The target was a phosphopantetheine-binding protein from Actinomycetes, possibly a single domain of it.

Target sequence: MTESIAIDFDTVYTLVRNVLVDLGVDGDEFHADAKFDDLDVDSLDIADLMTAIKKEYGIEIPRNELAGVTVRGFVDRVLGSAA

Starting nanobody (VHH), numbered sequentially along the chain: QVQLQESGGGLVQAGSSLRLACAATGSISKFKHLGWYRQAPGKQRGMVAIISKFGVIVYADSVKGRFTISRDNAKNTVYLQMNSLKPEDTATYYCHANIREKIYGILVSLNYWGQGTQVTVSS

Folding the sequences together gives this model.
């Protein structure tokens, strides 16, 4: 049995923040209630985020599920999928 | 400033392979993604392949299955392996880098291009 990675809100939030800031998102605009629509990310940025999530947690979330989604909503979805 | 230098172009027969390389210098830490574009005489420059920072790859439909983009992060070099070359692939191939930067509080997208390398595929 593969050892499970410990996952909580702060861990996933930090990963999402680090990936997006690395891709050029303004860290000052990044917070839990920010919507992906408002973070000035393009389709390749979203694909990179999904790749990082899949690499770390084995979870695939299609980009079209991010319309109107907040950072908190996305993190909650990742946590729900990992459970 | 990012500087991009292509190499590996040439004249080959249809069905042959070539490998292009693009060495990137300058402010590489700001790199968002790298790619290859091509332009034949009288046509607009078109995307061939893009590889992102986290390894997402996109190909033009016309090259899918024949071309492979790859990246050597240690050498800041991007490669384009071109197999099963056709006369239609004849073009100047340009390396491209896209960098997203915050300038005076405004997020801007900057594009850098190499000088180009000629690929000619004869029948």
């Amino acid at each position: 049995m593969t050892e499970s990675i410990a996952i909580d809100f702060d861990t996933v939030y930090t990963l999402v923040r680090n990936v997006l800031v690395d891709l050029g998102v303004d860290g000052d605009e990044f917070h839990a209630d920010a919507k992906f629509d408002d973070l000035d990310v393009d389709s390749l940025d979203i694909a990179d985020l999904m790749t990082a999530i899949k690499k770390e947690y084995g979870i695939e979330i299609p980009r079209n599920e991010l319309a109107g989604v907040t950072v908190r909503g996305f993190v909650d979805r990742v946590l729900g999928s990992a459970a | 400033q990012v500087q991009l230098q292509e190499s590996g172009g040439g004249l080959v027969q249809a069905g042959s392979s070539l490998r292009l390389a693009c060495a990137a210098t300058g402010s590489i830490s700001k790199f968002k993604h790298l790619g290859w574009y091509r332009q034949a005489p009288g046509k607009q420059r078109g995307m061939v392949a893009i590889i992102s920072k986290f390894g997402v790859i996109v190909y033009a439909d016309s090259v899918k299955g024949r071309f492979t983009i790859s990246r050597d992060n240690a050498k800041n070099t991007v490669y384009l392996q071109m197999n099963s070359l056709k006369p239609e692939d004849t073009a100047t191939y340009y390396c491209h880098a896209n960098i997203r930067e915050k300038i005076y509080g405004i997020l801007v997208s900057l594009n850098y291009w190499g000088q180009g390398t000629q690929v000619t595929v004869s029948s």

All structures and changes in binding described here were predicted by a computational model, and none was measured.

## Variant 1: F54P

F54P replaced binder Phe54 in CDR2, whose contacts were unknown because the starting design could not be placed reliably on the target. The variant ranked lower and was discarded. Its placement was also uncertain, so contacts could not explain the result.

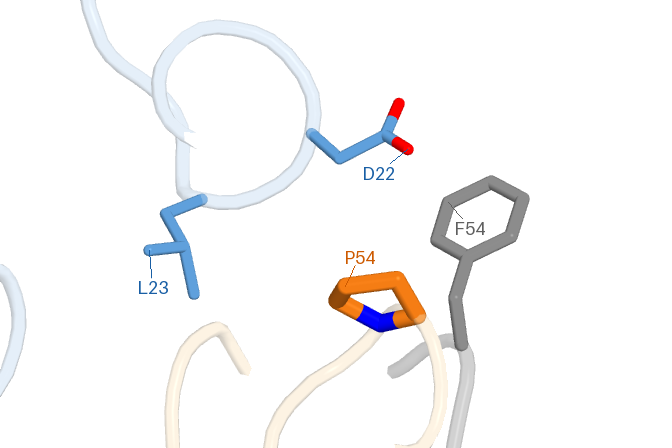
F54P near target Asp22 and Leu23, with the old binder laid onto the new pose and, as in all close-ups, the old side chain gray, the new one orange and target residues blue. Only one of the repeated predictions is pictured each time, with dashes for its possible hydrogen bonds; some don't hold up in repeat predictions, and the text doesn't count them.

## Variant 2: R100K

R100K changed binder Arg100 in CDR3, again with no contacts to go on. The variant was predicted to bind more tightly and became the baseline. A defined interface emerged, with Lys100 resting against target Gly24 and engaging target Asp40 through a salt bridge and a hydrogen bond to its backbone. Both side chains are positive, so the shorter, slimmer lysine may simply have fitted these loops better.

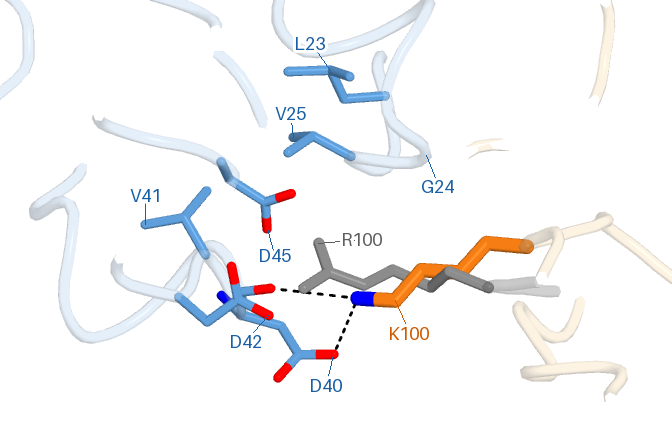
R100K with target Gly24, Asp40 and neighboring residues.

## Variant 3: F54H

F54H altered binder Phe54, which now lay against target Val19, Leu23, Asp48, Thr51 and Ala52 and hydrogen-bonded to Asp48 through its own backbone. The result was a predicted loss, and Phe54 stayed. No dependable pose remained. The smaller, more polar histidine ring probably covered this largely nonpolar helical patch less well.

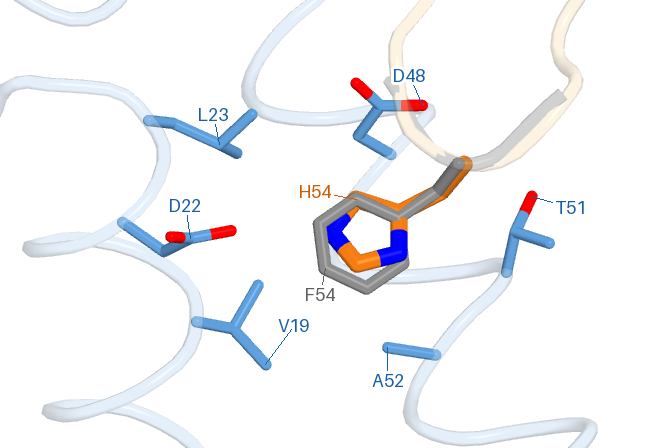
F54H with target Val19, Asp22, Leu23, Asp48, Thr51 and Ala52.

## Variant 4: S52N, V56W, K102L, L107E

In CDR2, S52N replaced a serine that touched target Leu44 and hydrogen-bonded to Asp48, and V56W a valine against target Leu44, Ala47 and Asp48. In CDR3, K102L removed a lysine paired with target Asp26 and Asp28, and L107E a leucine against target Gly24 and Asp26. The variant ranked far lower and was dropped. It could not be positioned reliably. Added bulk and a more negative loop facing aspartates were plausible causes, but no substitution was isolated.

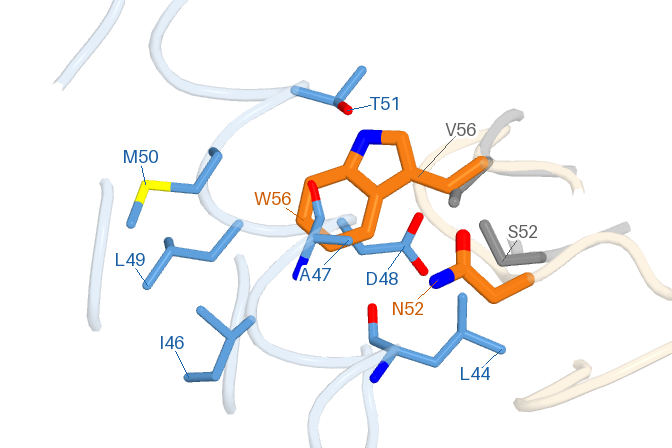
V56W and S52N near target Leu44, Ala47, Asp48 and Thr51, with the variant laid onto the earlier pose.

## Variant 5: K102R

K102R kept the charge of binder Lys102, the salt-bridge partner of target Asp26 and Asp28. The variant was predicted to bind more weakly and was not kept. Its pose was uncertain, leaving the loss unexplained, although positive charge alone was evidently not enough in this background.

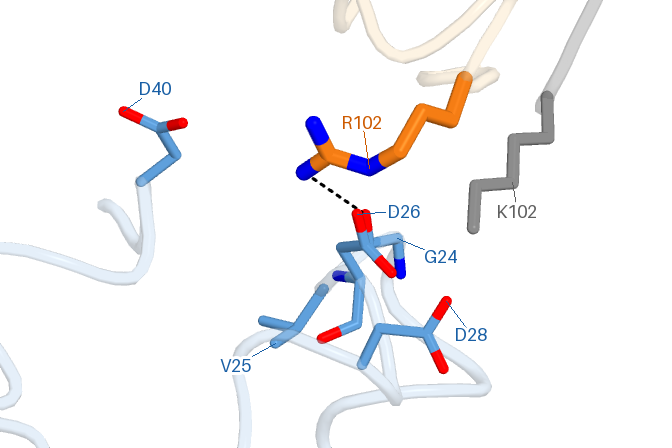
K102R with target Gly24, Asp26, Asp28 and Asp40.

## Variant 6: K32L, K53I, V56H, L107R

K32L in CDR1 and K53I in CDR2 removed lysines that touched target Leu23 and paired with target Asp45 and Asp22, respectively. V56H altered the valine on target Leu44, Ala47 and Asp48, and L107R the leucine on target Gly24 and Asp26. A large predicted loss followed, and the baseline stood. The model found no settled interface. Losing the lysine salt bridges may have contributed, though the substitutions could not be separated.

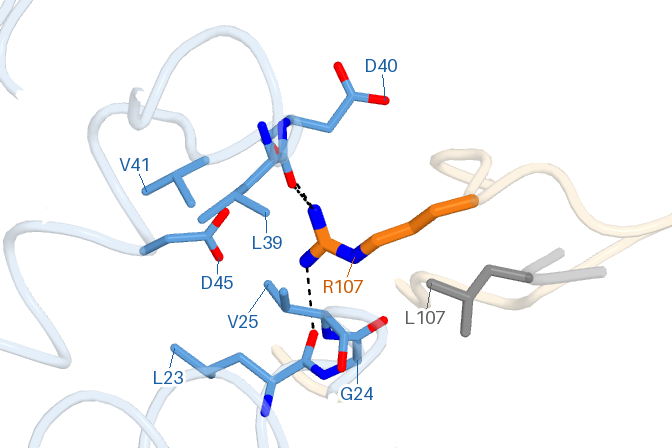
L107R near target Leu23, Gly24, Val25, Asp40 and Asp45.

## Variant 7: F54Y

F54Y added a hydroxyl to the binder ring that lay on target Val19, Leu23, Asp48, Thr51 and Ala52. This gave a predicted gain and was carried forward. Tyr54 preserved that packing and the backbone hydrogen bond to target Asp48, and added a hydrogen bond to target Asp22. Unlike proline or histidine, tyrosine retained the benzene ring, which probably let it cover the patch while reaching the acid at its edge.

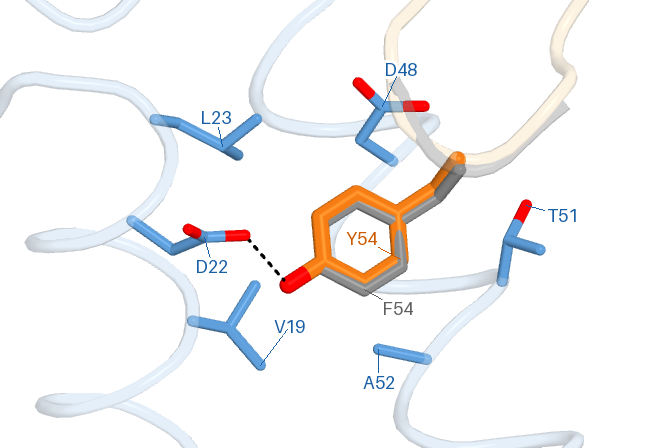
F54Y with target Val19, Asp22, Leu23, Asp48, Thr51 and Ala52.

## Variant 8: V56F

V56F enlarged binder Val56, which contacted target Leu44, Ala47 and Asp48. The variant ranked about the same, so valine remained. Phe56 still met target Leu44 and Ala47, but not Asp48. Binder Ser52 shifted its packing from target Leu44 to Asp48, binder Lys53 gained a backbone hydrogen bond to Asp48, and binder Lys32 touched target Leu23, while binder Lys102 lost target Asp28. These exchanges appeared to cancel out.

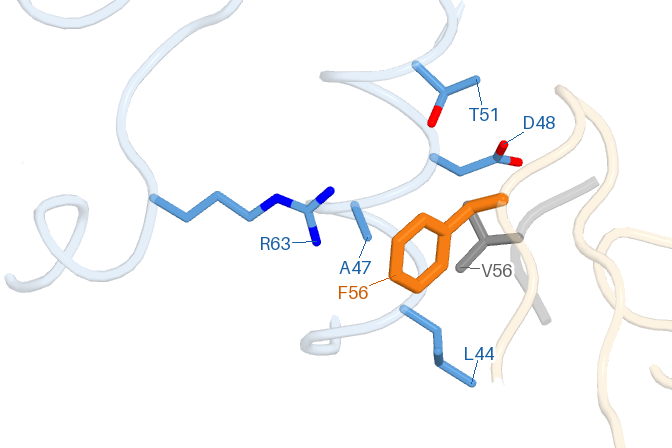
V56F with target Leu44, Ala47, Asp48, Thr51 and Arg63.

## Variant 9: H33Y

H33Y replaced binder His33 in CDR1, which rested on target Leu44. The variant ranked lower and was set aside. Tyr33 kept that contact and added a hydrogen bond to target Asp42, so the contacts did not account for the loss.

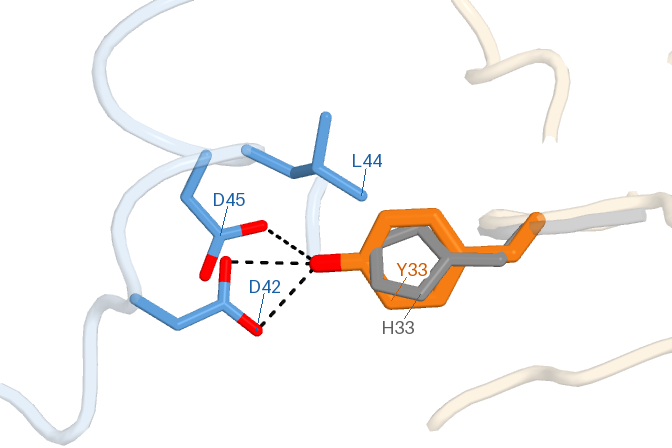
H33Y with target Asp42, Leu44 and Asp45.

## Variant 10: S52D, Y54W, K102R, L107S

S52D changed the serine bonded to target Asp48, and Y54W the tyrosine spanning the helical patch and target Asp22. K102R altered the partner of target Asp26 and Asp28, and L107S the leucine on target Gly24 and Asp26. The variant was predicted to bind far more weakly and was discarded. No reliable complex emerged. Binder Asp52 might have repelled target Asp48, but that was only one possible cause.

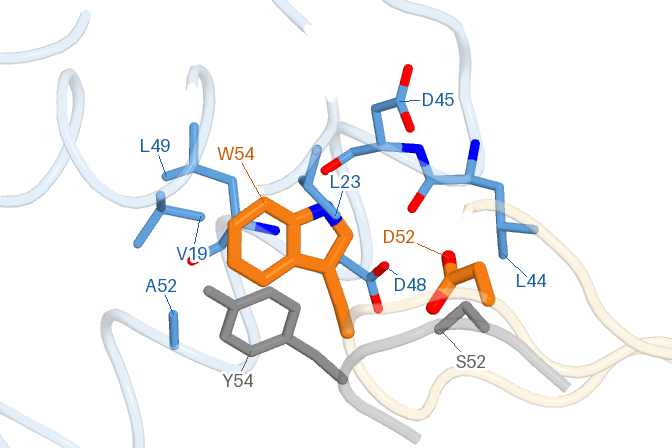
Y54W and S52D near target Val19, Leu23, Leu44 and Asp48, with the variant laid onto the earlier pose.

## Variant 11: K32E

K32E reversed the charge of binder Lys32, which formed a salt bridge with target Asp45. The predicted loss was large, and lysine was retained. The variant had no well-defined placement. Glutamate probably turned attraction into repulsion near target Asp45 and Asp42.

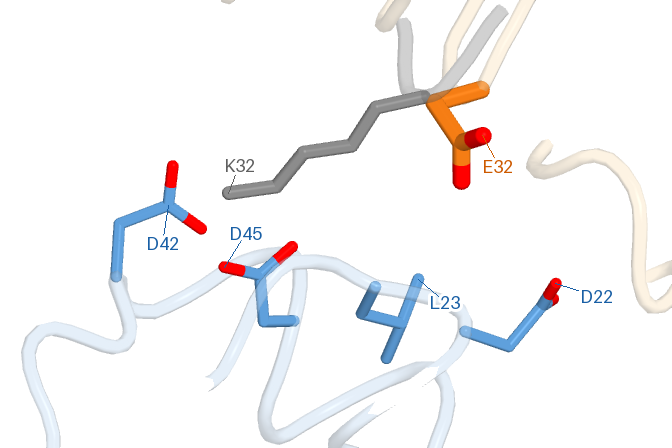
K32E with target Asp22, Leu23, Asp42 and Asp45.

## Variant 12: S52K, K53L, Y54I, L107I

S52K, K53L and Y54I rewrote the CDR2 stretch in which serine bonded to target Asp48, lysine held the side chain and backbone of target Asp22, and tyrosine covered the helical patch. L107I changed the leucine against target Gly24 and Asp26. The variant ranked far lower and was not kept. Its pose was unresolved, perhaps because the aromatic ring and the side chains bonding to target Asp22 and Asp48 were replaced together.

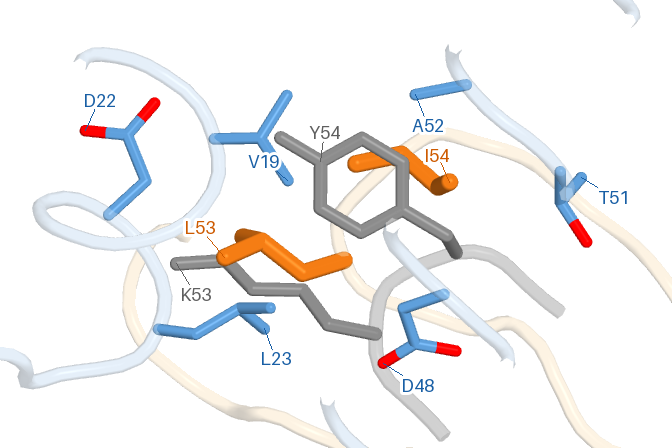
Y54I and K53L near target Val19, Asp22, Leu23, Asp48, Thr51 and Ala52.

## Variant 13: F31L, H33Y, K102R, Y104L

F31L in CDR1 and Y104L in CDR3 replaced residues with no persistent target contact. H33Y changed the histidine on target Leu44, and K102R the lysine paired with target Asp26 and Asp28. The variant was predicted to bind more tightly and became the baseline.

Neither new leucine engaged the target, and Tyr33 stayed on target Leu44. Arg102 lay against target Asp26, hydrogen-bonded to the backbone of target Gly24 and paired with target Asp40, while binder Lys100 released Gly24 and Asp40. Binder Lys32 gained a salt bridge to target Asp42 and packing on Leu44. H33Y and K102R had each ranked lower alone, so their effects apparently depended on the surrounding sequence, and no single substitution could be credited.

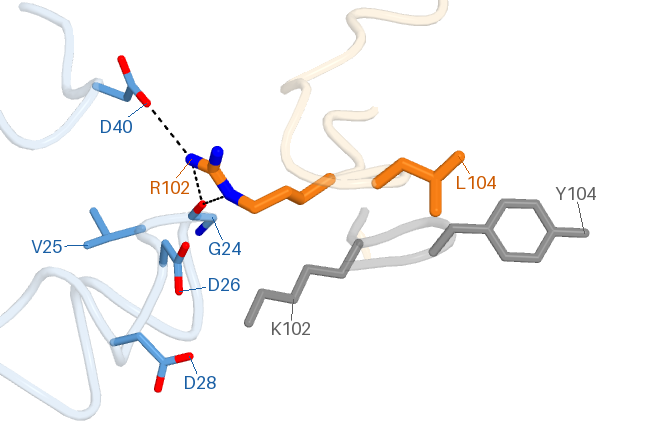
K102R and Y104L with target Gly24, Val25, Asp26, Asp28 and Asp40.

## Variant 14: L110F

L110F replaced binder Leu110 in CDR3, which made no lasting contact with the target. Predicted binding was essentially unchanged, and the baseline stood. Phe110 also stayed clear of the target, which may explain the neutral result, although binder Leu107 picked up contact with target Gly24.

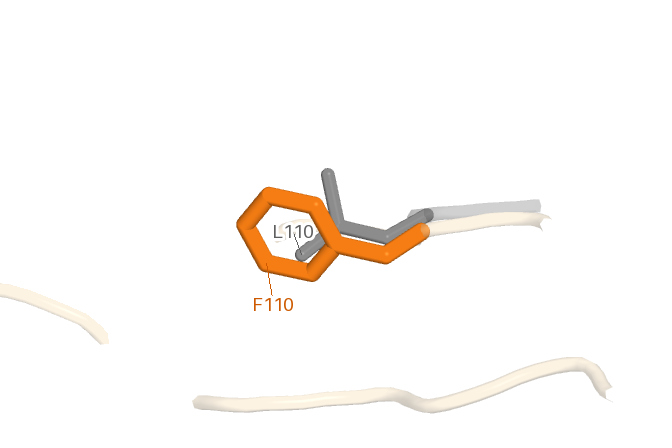
L110F, with no target residue close enough to be drawn.

## Variant 15: S52W, K53H, V56H, R102K

S52W altered the serine bonded to target Asp48, K53H the lysine holding target Asp22, and V56H the valine on target Leu44, Ala47 and Asp48. R102K replaced the arginine engaging target Gly24, Asp26 and Asp40. The variant showed a large predicted loss and was dropped. It could not be placed with confidence. Crowding by tryptophan and weaker charge pairing by histidine were possible reasons, neither isolated here.

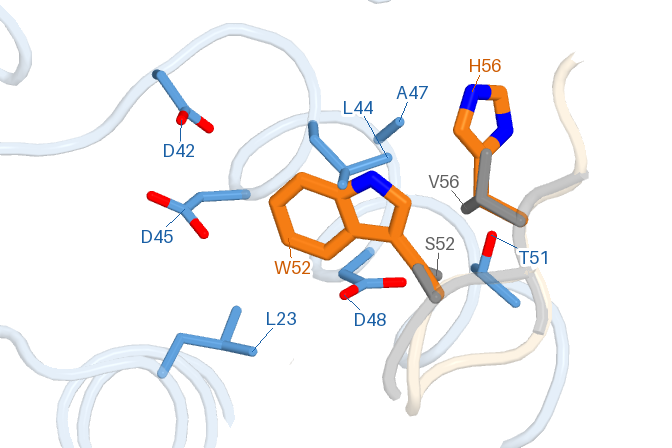
V56H and S52W near target Leu44, Asp45, Ala47 and Asp48, with the variant laid onto the earlier pose.

## Variant 16: L34I, V58I, E101V, L110F

L34I in CDR1, V58I in CDR2, and E101V and L110F in CDR3 all changed residues without regular target contacts. The variant ranked higher, and all four were carried forward. Ile58 grazed target Leu44, the other three remained out of contact, and binder Leu107 again met target Gly24. L110F alone had been neutral. Removing a negative charge near an acidic target may have helped, but the contacts explained little.

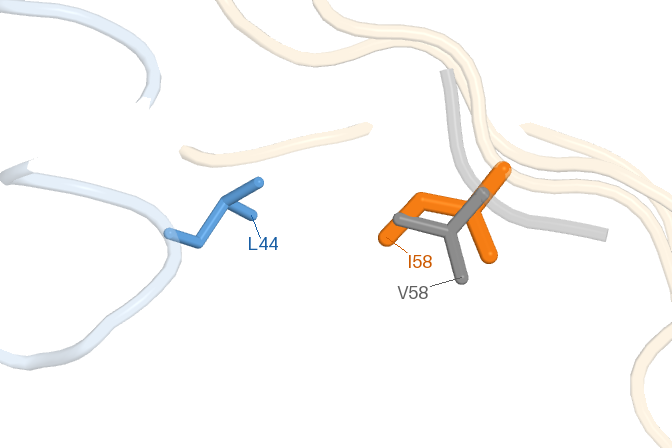
V58I with target Leu44.

## Variant 17: I99L

I99L exchanged binder Ile99 in CDR3, which had no sustained target contact, for its isomer. It brought a predicted gain and entered the baseline. Leu99 did not engage the target either, and binder Lys53 lost its packing on target Asp22 while keeping its polar bonds. The contacts offered no explanation for the gain.

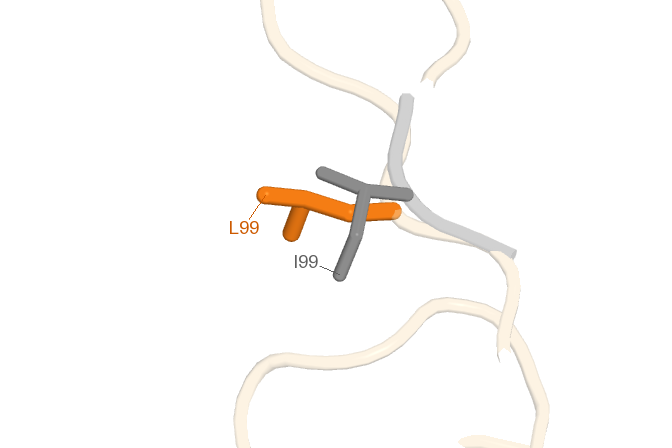
I99L, with no target residue near enough to be shown.

## Variant 18: K53L

K53L replaced binder Lys53, which touched target Leu23 and held target Asp22 by a salt bridge and a hydrogen bond to its backbone. The variant was predicted to bind more weakly, so lysine stayed. Leu53 lay against both target residues but made no polar bonds, suggesting that nonpolar contact could not replace the charged amine.

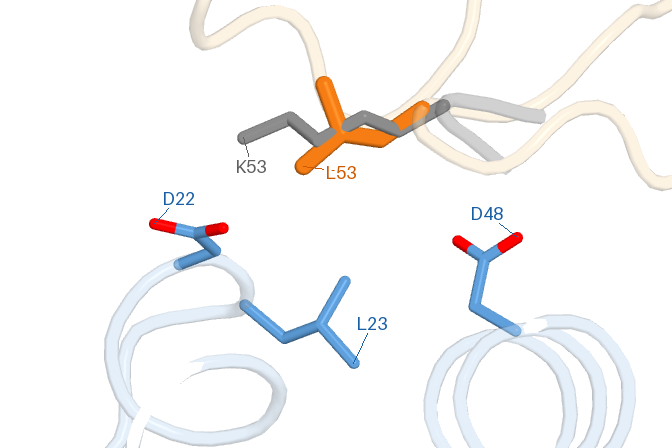
K53L with target Asp22, Leu23 and Asp48.

## Variant 19: K30S, L99K, V108K, S109R

K30S in CDR1 and L99K, V108K and S109R in CDR3 altered residues that did not consistently touch the target. The variant ranked level with the baseline and was not adopted. None of the new residues made a stable contact, and binder Leu107 lost target Gly24. Extra positive charge without direct partners seemed to offer little, though opposing effects could have canceled.

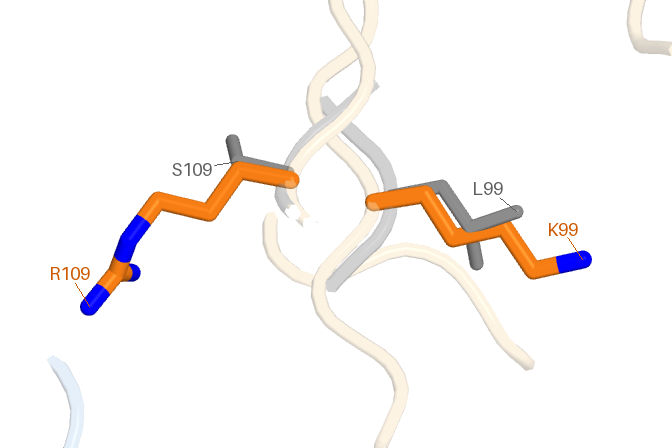
S109R and L99K, with no target residue within drawing range.

## Final design and target preferences

The best design was variant 17: QVQLQESGGGLVQAGSSLRLACAATGSISKLKYIGWYRQAPGKQRGMVAIISKYGVIIYADSVKGRFTISRDNAKNTVYLQMNSLKPEDTATYYCHANLKVRILGILVSFNYWGQGTQVTVSS

It carried F31L, H33Y, L34I, F54Y, V58I, I99L, R100K, E101V, K102R, Y104L and L110F. It ranked far higher than the starting nanobody and had a confidently predicted interface.

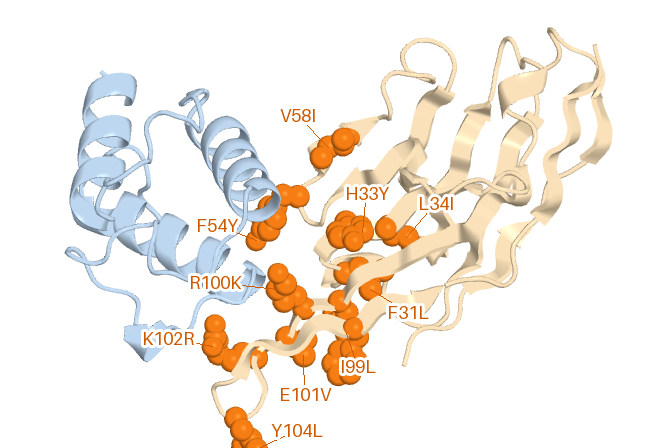
The whole final complex, with the target pale blue, the binder pale orange and side chains that differ from the start as orange spheres.

The predictions favored nonpolar coverage of the target's helices, surrounded by positive side chains paired with its aspartates. Binder position 54 was best served by tyrosine, which covered target Val19, Leu23 and Ala52 and hydrogen-bonded to Asp22 and Asp48. Binder Tyr33, Ser52 and Val56 gathered around target Leu44, with the small serine also bonding to Asp48. Phenylalanine was tolerated at binder position 56 without benefit.

Single substitutions supported lysine at binder position 32, facing target Asp42 and Asp45, and at 53, facing target Asp22. In CDR3, the favored arrangement paired Lys100 with target Asp42 and Arg102 with target Asp40, and set Leu107 against target Gly24. Arg102 and Tyr33 were favored only as part of a combined change.

The predictions argued against an acid at binder position 32, loss of the charge at 53, and proline or histidine at 54. Every variant that changed several contacting CDR2 residues together ranked far lower, and adding positive charge away from the contacts brought no predicted gain.